Target, a DUF1877 family protein from Agromyces: MGILFDYFTAPDDAGAASVLEHGPLGPGAEPVFPTVSTKGIDPTVGLGTAAALLTGRTFDEILADTAKSGPIADDGDGSIFVVEVDAVVSDAIADADETRLREVAVPWAQSEEFDGRADPADLAEFLIAIRSIALTARSDQAGLYCWICI

Starting nanobody (VHH), numbered sequentially along the chain: QVQLVESGGGLVQAGDSLRLACAASGITSRIKTMGWFRQAPGKEREYIARINPSYGLAYYADSVKGRYTISRDNAKNTAYLQMNSLKPEDTANYYCAAIRELVPDFPEEKVDYWGQGTQVTVSS

Predicted complex (target, then binder):
Amino acid sequence: MGILFDYFTAPDDAGAASVLEHGPLGPGAEPVFPTVSTKGIDPTVGLGTAAALLTGRTFDEILADTAKSGPIADDGDGSIFVVEVDAVVSDAIADADETRLREVAVPWAQSEEFDGRADPADLAEFLIAIRSIALTARSDQAGLYCWICI
Amino acid sequence: QVQLVESGGGLVQAGDSLRLACAASGITSRIKTMGWFRQAPGKEREYIARINPSYGLAYYADSVKGRYTISRDNAKNTAYLQMNSLKPEDTANYYCAAIRELVPDFPEEKVDYWGQGTQVTVSS
């Protein structure tokens, strides 16, 4: 089916890495991290396209910033890993109000990444949920991360 | 559509190093996995290494682990394969490959784009 993307806030890289085996929502997960789950929206190409639209920067400029980040943790097999959401991307979403996120979701749904199958309303609700945990991370001086299970 | 062009192949001695490059052009933002295969004369094409360009995650076949390093330069849309301690058994045509998905292995049947190959010959 689709690749699972669990976006979550954690206090630091060590906390984010601790979820590797089971994800932030796995059975018996501790500590409990605020999490937004989706399929098919990755933190660089998917969210990077949204960030480009939100900031007026080109996707290549956004991608260049995210390309400096390495993974927080990986399973050694390439099936499961944890990455940090780059501050350029998370700040673009956190700084936008809900009206702006709903506006951006329309052209974002048209990106080739979604193959015409994305509903702008669903994308807007996802961005609004991401904004909520990004603001929480900012308030707590924590990071925004993504657990990826292929 | 994407075009992949390999370079850096050649004739070297056992123990030498070579660096192959794979330059991607076209709609490259949709590429989520790049990698290398090789095919020695009379043999099936063999997976060597892959990288997720966005995350820098690199993985290797056991046959080359410890000797080869895959890397990327996203500004140039280029993946590199550094091959050290080359052996005569590494003689092959080396193919760059790209997939528009994140994949847990590098299945040949899921490759979306292939390069035309660059020959590496290692003499004893």
């Amino acid at each position: 089916m689709g690749i699972l993307f669990d976006y979550f806030t954690a206090p630091d890289d060590a906390g984010a890495a601790s979820v590797l085996e089971h994800g932030p929502l796995g059975p018996g997960a501790e500590p409990v991290f605020p999490t937004v789950s989706t399929k098919g929206i990755d933190p660089t190409v998917g969210l990077g396209t949204a960030a480009a639209l939100l900031t007026g920067r080109t996707f290549d400029e956004i991608l260049a910033d995210t390309a400096k980040s390495g993974p927080i943790a990986d399973d050694g097999d390439g099936s499961i890993f944890v990455v940090e959401v780059d501050a350029v991307v998370s700040d673009a979403i956190a700084d936008a109000d809900e009206t702006r996120l709903r506006e951006v979701a329309v052209p974002w749904a048209q990106s080739e990444e979604f193959d015409g199958r994305a509903d702008p309303a669903d994308l807007a609700e996802f961005l609004i949920a991401i904004r909520s945990i990004a603001l929480t991370a900012r308030s707590d001086q924590a990071g925004l991360y993504c657990w990826i299970c292929i | 559509q994407v075009q992949l062009v390999e370079s850096g192949g050649g004739l070297v001695q056992a123990g030498d190093s070579l660096r192959l490059a794979c330059a991607a052009s076209g709609i490259t933002s949709r590429i989520k996995t790049m990698g290398w295969f090789r095919q020695a004369p009379g043999k099936e094409r063999e997976y060597i290494a892959r990288i997720n360009p966005s995350y820098g995650l690199a993985y290797y076949a056991d046959s080359v682990k410890g000797r080869y390093t895959i890397s990327r330069d996203n500004a140039k849309n280029t993946a590199y394969l550094q091959m050290n301690s080359l052996k005569p058994e590494d003689t092959a045509n080396y193919y760059c490959a790209a997939i528009r998905e994140l994949v847990p292995d590098f299945p040949e049947e899921k490759v979306d784009y292939w390069g035309q190959g660059t020959q590496v010959t290692v003499s004893s």

All structures and binding outcomes here are computed predictions, not measurements.

## Step 1: Ser54Phe + Tyr59Thr

If the binder is given these two CDR2 mutations, it will likely bind far better, so both carry forward. Ser54 hydrogen-bonds to the target's Thr44, whereas Phe54 lies against Thr44, Val45 and Leu63, plausibly burying more nonpolar surface. Thr59 gives up tyrosine's hydrogen bond to target Asp74 and rests only on Asp77. The ring is the likelier source of the gain, though neither mutation is tested alone.

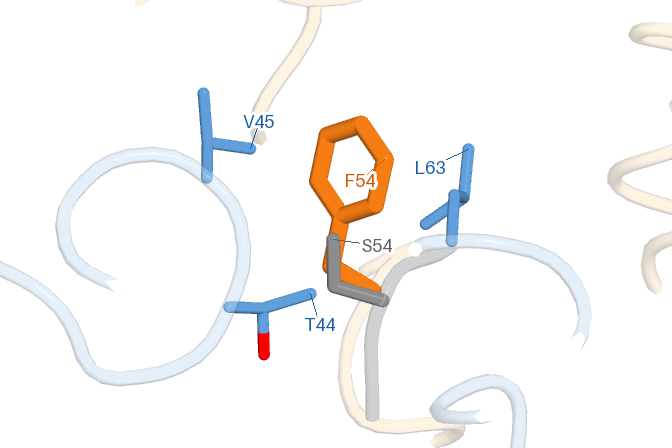
Ser54Phe beside target Thr44, Val45 and Leu63, with the old side chain gray, the new one orange and target residues blue. These views use one predicted model apiece and draw its polar contacts as dashes; the text follows the consensus of the predictions, so the two can differ.

## Step 2: Thr59Tyr + Asp105Arg

This variant is dropped, as it is predicted to bind worse than the best design so far. Tyr59 recovers its hydrogen bond to target Asp74. In CDR3, Arg105 removes a like-charge pairing with target Asp77, but loses the backbone hydrogen bond there and only grazes that residue. Either mutation could be responsible.

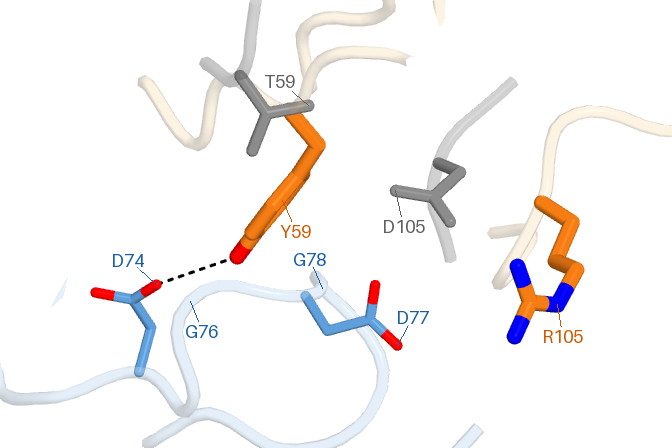
Thr59Tyr + Asp105Arg near target Asp74, Gly76, Asp77 and Gly78.

## Step 3: Asn52Tyr + Asp112Asn

Predicted binding under this pair is greatly improved, and it joins the step 1 mutations in the best design so far. In CDR2, Asn52 has no steady target contact, while Tyr52 hydrogen-bonds to the backbone of target Gly78 and packs against Gly78, Phe81 and Ile150. Tyrosine suits a site offering both nonpolar surface and a backbone partner. Binder position 112 in CDR3 makes no lasting contact either way, which points to Tyr52 without proving it.

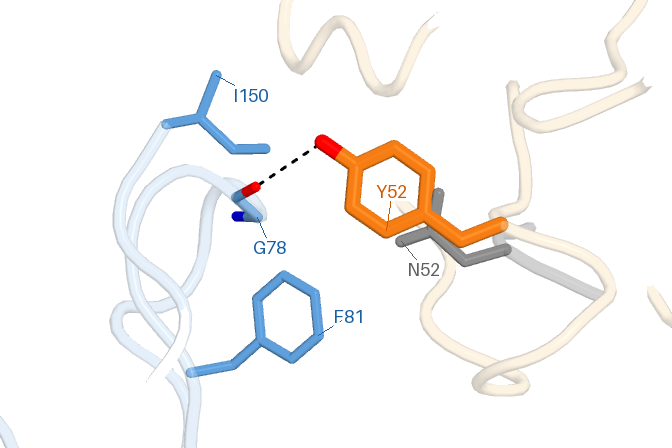
Asn52Tyr with target Gly78, Phe81 and Ile150.

## Step 4: Arg30Leu + Lys32His

For these CDR1 mutations, the model expects binding to hold, and they are not kept. Leu30 still touches target Glu112 but loses arginine's hydrogen bond to its backbone and the salt bridge to Asp115. His32 trades lysine's salt bridge with target Glu113 for a hydrogen bond and adds contact with Val45. These charge pairs appear replaceable, perhaps because water competes for them.

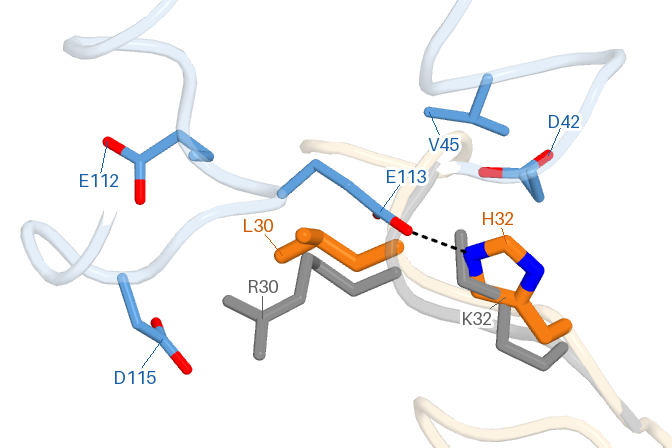
Arg30Leu + Lys32His near target Val45, Glu112, Glu113 and Asp115.

## Step 5: Thr59Val + Leu102Gln

With this pair in place, the modelled binding is weaker than for the best design so far. Val59 settles against target Asp77, which threonine only brushes. In CDR3, Gln102 keeps leucine's contacts with target Ile3 and Ile150, but a polar amide may be a poor partner for two isoleucines. Binder Tyr55 also loses its hydrogen bond to target Thr44.

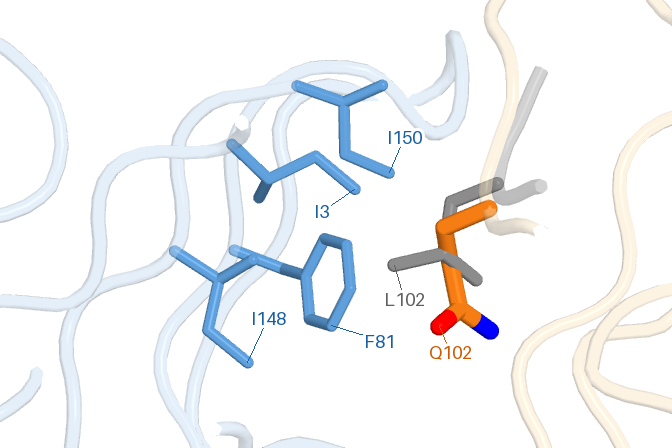
Leu102Gln among target Ile3, Phe81, Ile148 and Ile150.

## Step 6: Tyr52Leu + Leu102Pro

This variant may well bind less tightly than the best design so far, according to the model. Leu52 keeps target Phe81 but loses Ile150 and the hydrogen bond to Gly78, suggesting that being hydrophobic is not enough here. Pro102 still meets target Ile3 and Ile150, although proline could also constrain CDR3.

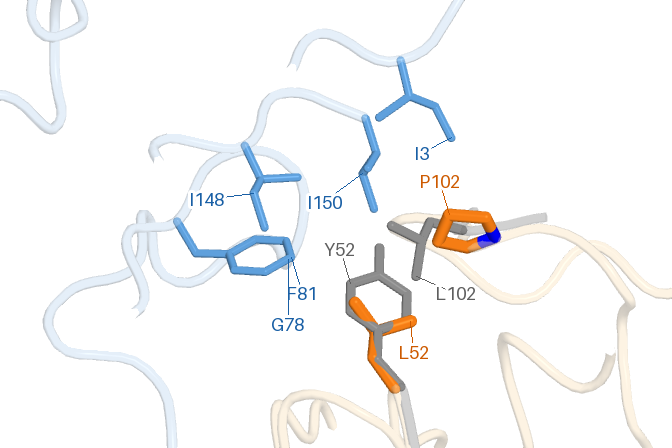
Tyr52Leu + Leu102Pro near target Ile3, Gly78, Phe81 and Ile150.

## Step 7: Phe54Arg + Leu102Ile

Given these mutations, the binder will likely bind far worse. Arg54 forms salt bridges with target Asp42 and Glu113 and keeps Val45, but no longer covers Thr44 or Leu63. Ile102 touches the same target residues as leucine. The lost ring is the more obvious suspect, and the new charge pairs do not rescue the variant.

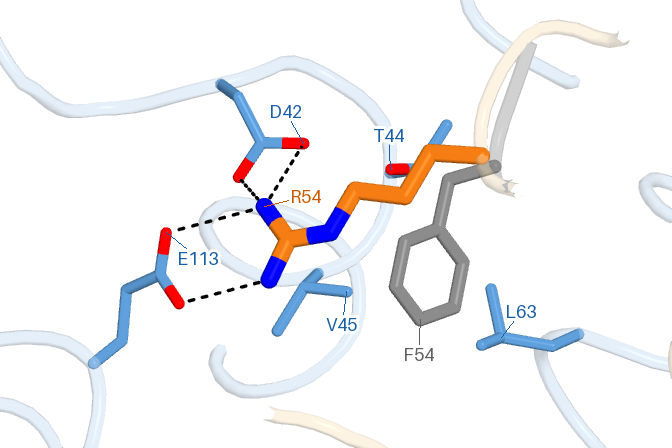
Phe54Arg with target Asp42, Thr44, Val45, Leu63 and Glu113.

## Step 8: Ser29Leu + Tyr55Glu

This one is discarded, with far worse predicted binding. In CDR2, Tyr55 nestles among target Pro43, Thr44, Phe81, Val83 and Ile148 and hydrogen-bonds to Thr44. Glu55 leaves that pocket and merely skims target Ala67 through Pro71, probably because burying a carboxylate there is costly. The binder shifts, and its Phe54 slips off target Val45 and Leu63. In CDR1, Leu29 firms up serine's faint contact with target Phe59, without compensating.

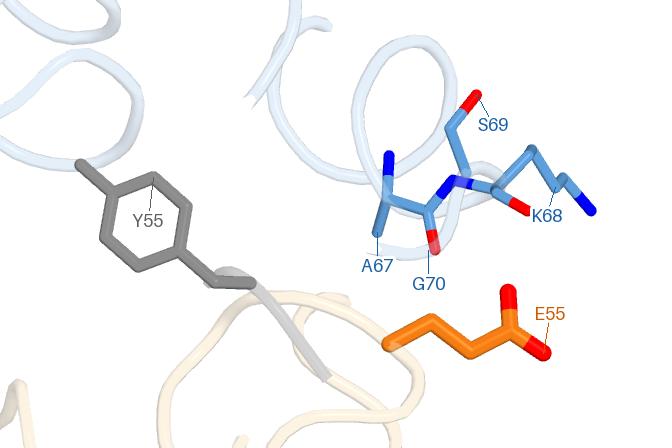
Tyr55Glu near target Ala67, Lys68, Ser69 and Gly70, with the old binder laid onto the new pose.

## Step 9: Tyr52Gln + Phe54Ala

Computed binding under this pair is severely impaired. Gln52 retains only target Phe81, and Ala54 only Thr44. Removing both rings uncovers target Gly78, Ile150, Val45 and Leu63, which likely explains the fall, though the cost cannot be divided between the two mutations.

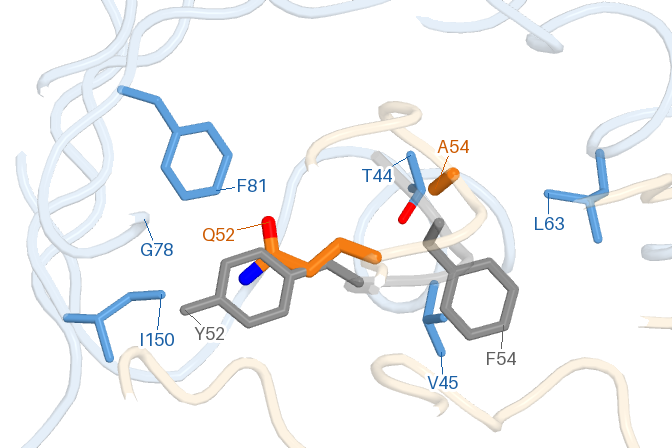
Tyr52Gln + Phe54Ala with target Thr44, Val45, Leu63, Gly78, Phe81 and Ile150.

## Step 10: Tyr55Trp + Leu102Val

Here the model expects binding to fall sharply. Trp55 keeps most of tyrosine's pocket contacts and a hydrogen bond to target Thr44, and also reaches Asp42. Val102 still touches target Ile3 and Ile150. The contacts do not explain so large a loss, though the bigger ring or the shorter valine might fit less snugly.

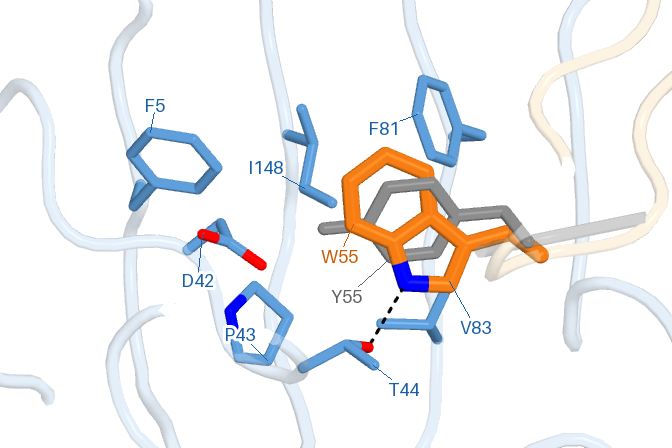
Tyr55Trp among target Asp42, Pro43, Thr44, Phe81, Val83 and Ile148.

## Step 11: Leu57Ile + Pro104Ile

With these in place, the target is predicted to be engaged about as well as by the best design so far, which stays unchanged. In CDR2, Ile57 keeps target Phe81 and exchanges Asp74 and Gly78 for Pro71. In CDR3, Ile104 keeps proline's contacts with target Ser79 and Ile150 but loses Gly78. Both sites seem to tolerate another aliphatic side chain.

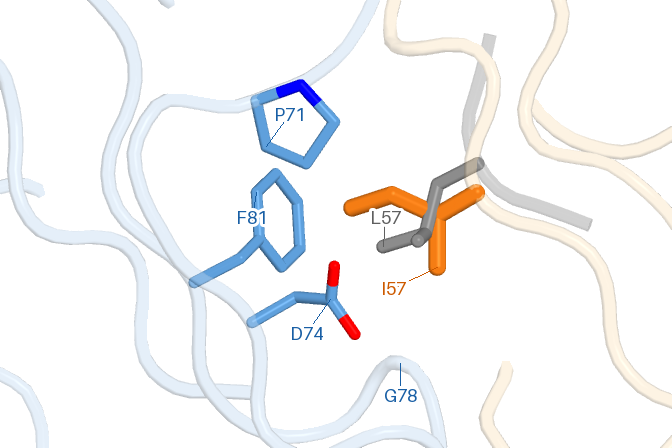
Leu57Ile with target Pro71, Asp74, Gly78 and Phe81.

## Step 12: Leu57Tyr + Pro104Asn

The model suggests this variant may well bind less tightly than the best design so far. Tyr57 hydrogen-bonds to target Asp74 and the backbone of Gly76, Asp77 and Gly78, but leaves Phe81. Asn104 hydrogen-bonds to target Ser79 but leaves Gly78 and Ile150. Both trade nonpolar contact for hydrogen bonds, which may do little more than replace bonds to water.

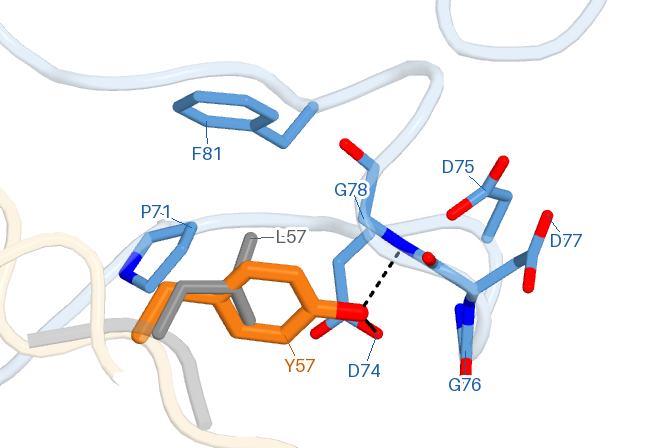
Leu57Tyr beside target Pro71, Asp74 through Gly78, and Phe81.

## Step 13: Thr33Ile + Phe54Ser

If the binder takes this pair, it will likely bind far worse. Position 33 in CDR1 has no steady target contact before or after. Ser54 restores the starting hydrogen bond to target Thr44 but abandons Val45 and Leu63. This supports Phe54 as the main gain of step 1, although Ile33 could affect the loop indirectly.

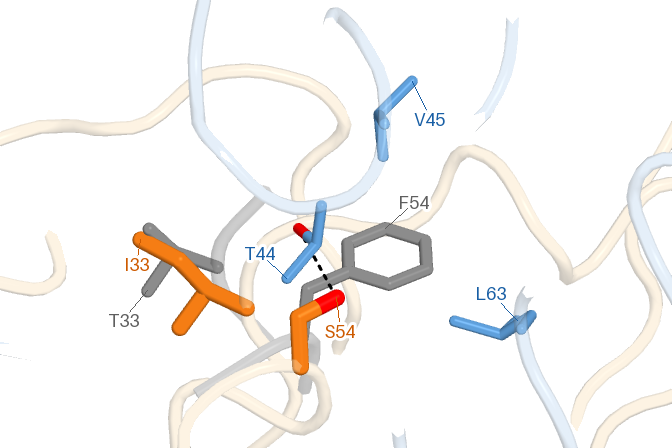
Thr33Ile + Phe54Ser, with target Thr44, Val45 and Leu63.

## Step 14: Tyr52Met + Leu102Phe

This variant is set aside for worse predicted binding. Met52 keeps target Phe81 and Ile150 but loses both the packing and the hydrogen bond at Gly78. Phe102 adds target Phe5 and Asp42 to leucine's contacts. Gly78 is lost with leucine, glutamine and methionine alike at binder position 52, so reaching it may be tyrosine's advantage.

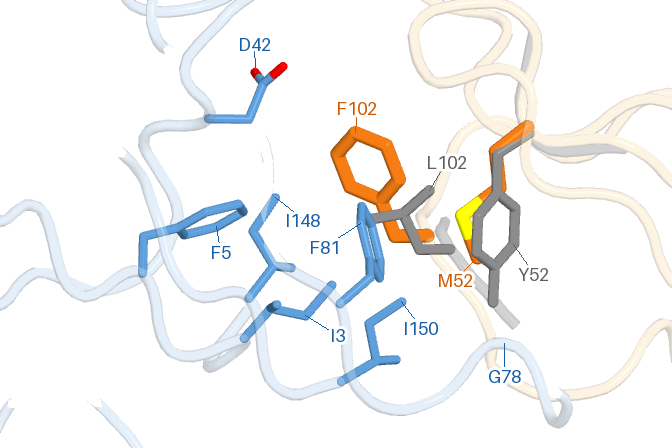
Tyr52Met + Leu102Phe near target Ile3, Phe5, Asp42, Gly78, Phe81 and Ile150.

## Step 15: Phe54Val + Tyr55Phe

Under these mutations, predicted binding is heavily impaired. Val54 keeps target Thr44 and Leu63 but loses Val45. Phe55 touches the same five pocket residues as tyrosine, yet has no hydroxyl to bond with target Thr44. The smaller side chain, the missing hydroxyl or both could account for the loss.

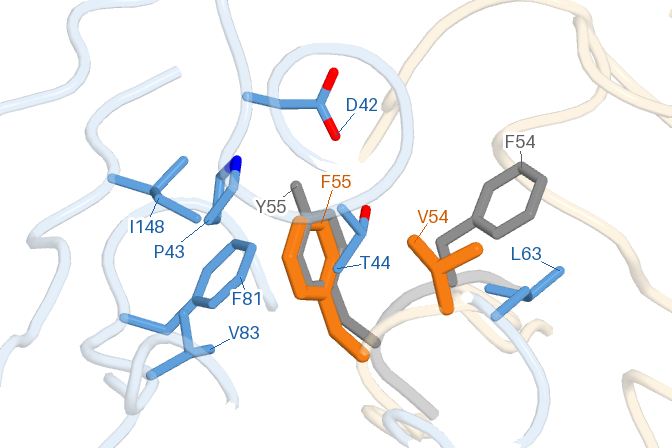
Phe54Val + Tyr55Phe with target Pro43, Thr44, Leu63, Phe81, Val83 and Ile148.

## Step 16: Arg30Ser + Thr59Gly

For this pair, binding is expected to hold, and the best design so far stands. Ser30 loses arginine's contacts with target Glu112 and Asp115, and Gly59 loses threonine's light touch on target Gly76 through Gly78. Neither side chain appears essential, which for Arg30 agrees with step 4.

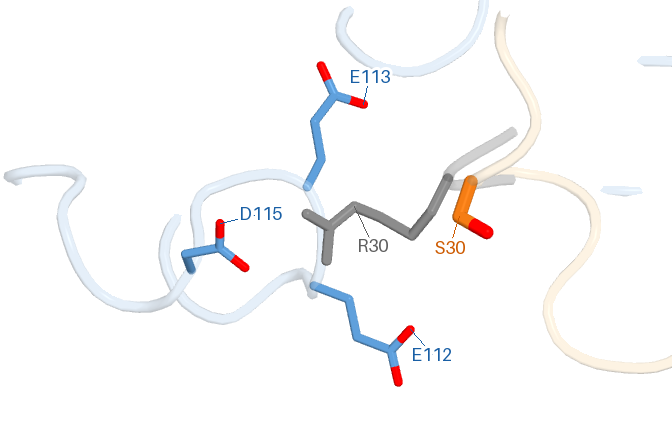
Arg30Ser near target Glu112, Glu113 and Asp115.

## What the target wants

The best design overall comes from step 3 and carries Asn52Tyr + Ser54Phe + Tyr59Thr + Asp112Asn. It has a confidently modelled interface and is predicted to bind far better than the start.

Final sequence: QVQLVESGGGLVQAGDSLRLACAASGITSRIKTMGWFRQAPGKEREYIARIYPFYGLATYADSVKGRYTISRDNAKNTAYLQMNSLKPEDTANYYCAAIRELVPDFPEEKVNYWGQGTQVTVSS

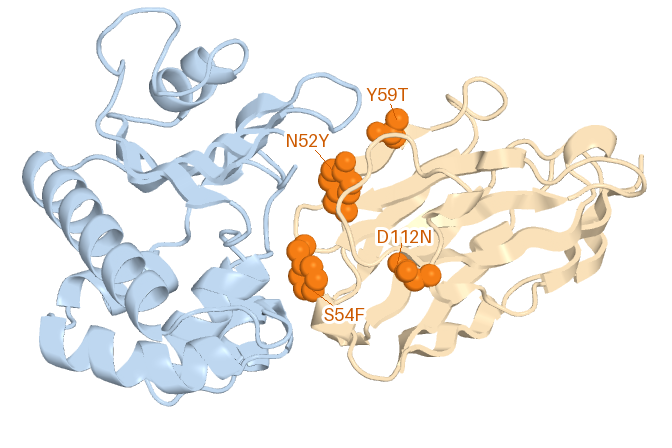
The final complex, with the target pale blue, the binder pale orange and side chains that differ from the start as orange spheres.

Mutations always come in pairs here, so preferences at single positions are inferences. The predictions favor three aromatic residues in CDR2. Tyr52 covers target Phe81 and Ile150 while bonding to the Gly78 backbone. Phe54 spans target Thr44, Val45 and Leu63. Tyr55 fills the pocket lined by target Pro43, Phe81, Val83 and Ile148 and bonds to Thr44.

Around these, they favor aliphatic side chains at binder positions 57 and 104, and leucine at 102 against target Ile3 and Ile150, although every replacement for Leu102 comes with another plausible culprit. Binder positions 30 and 32 look permissive, and 59 can be small.

The predictions argue against shrinking the three aromatics, putting charge at 54 or 55, enlarging 55 to tryptophan, or giving up nonpolar contact to gain hydrogen bonds and salt bridges.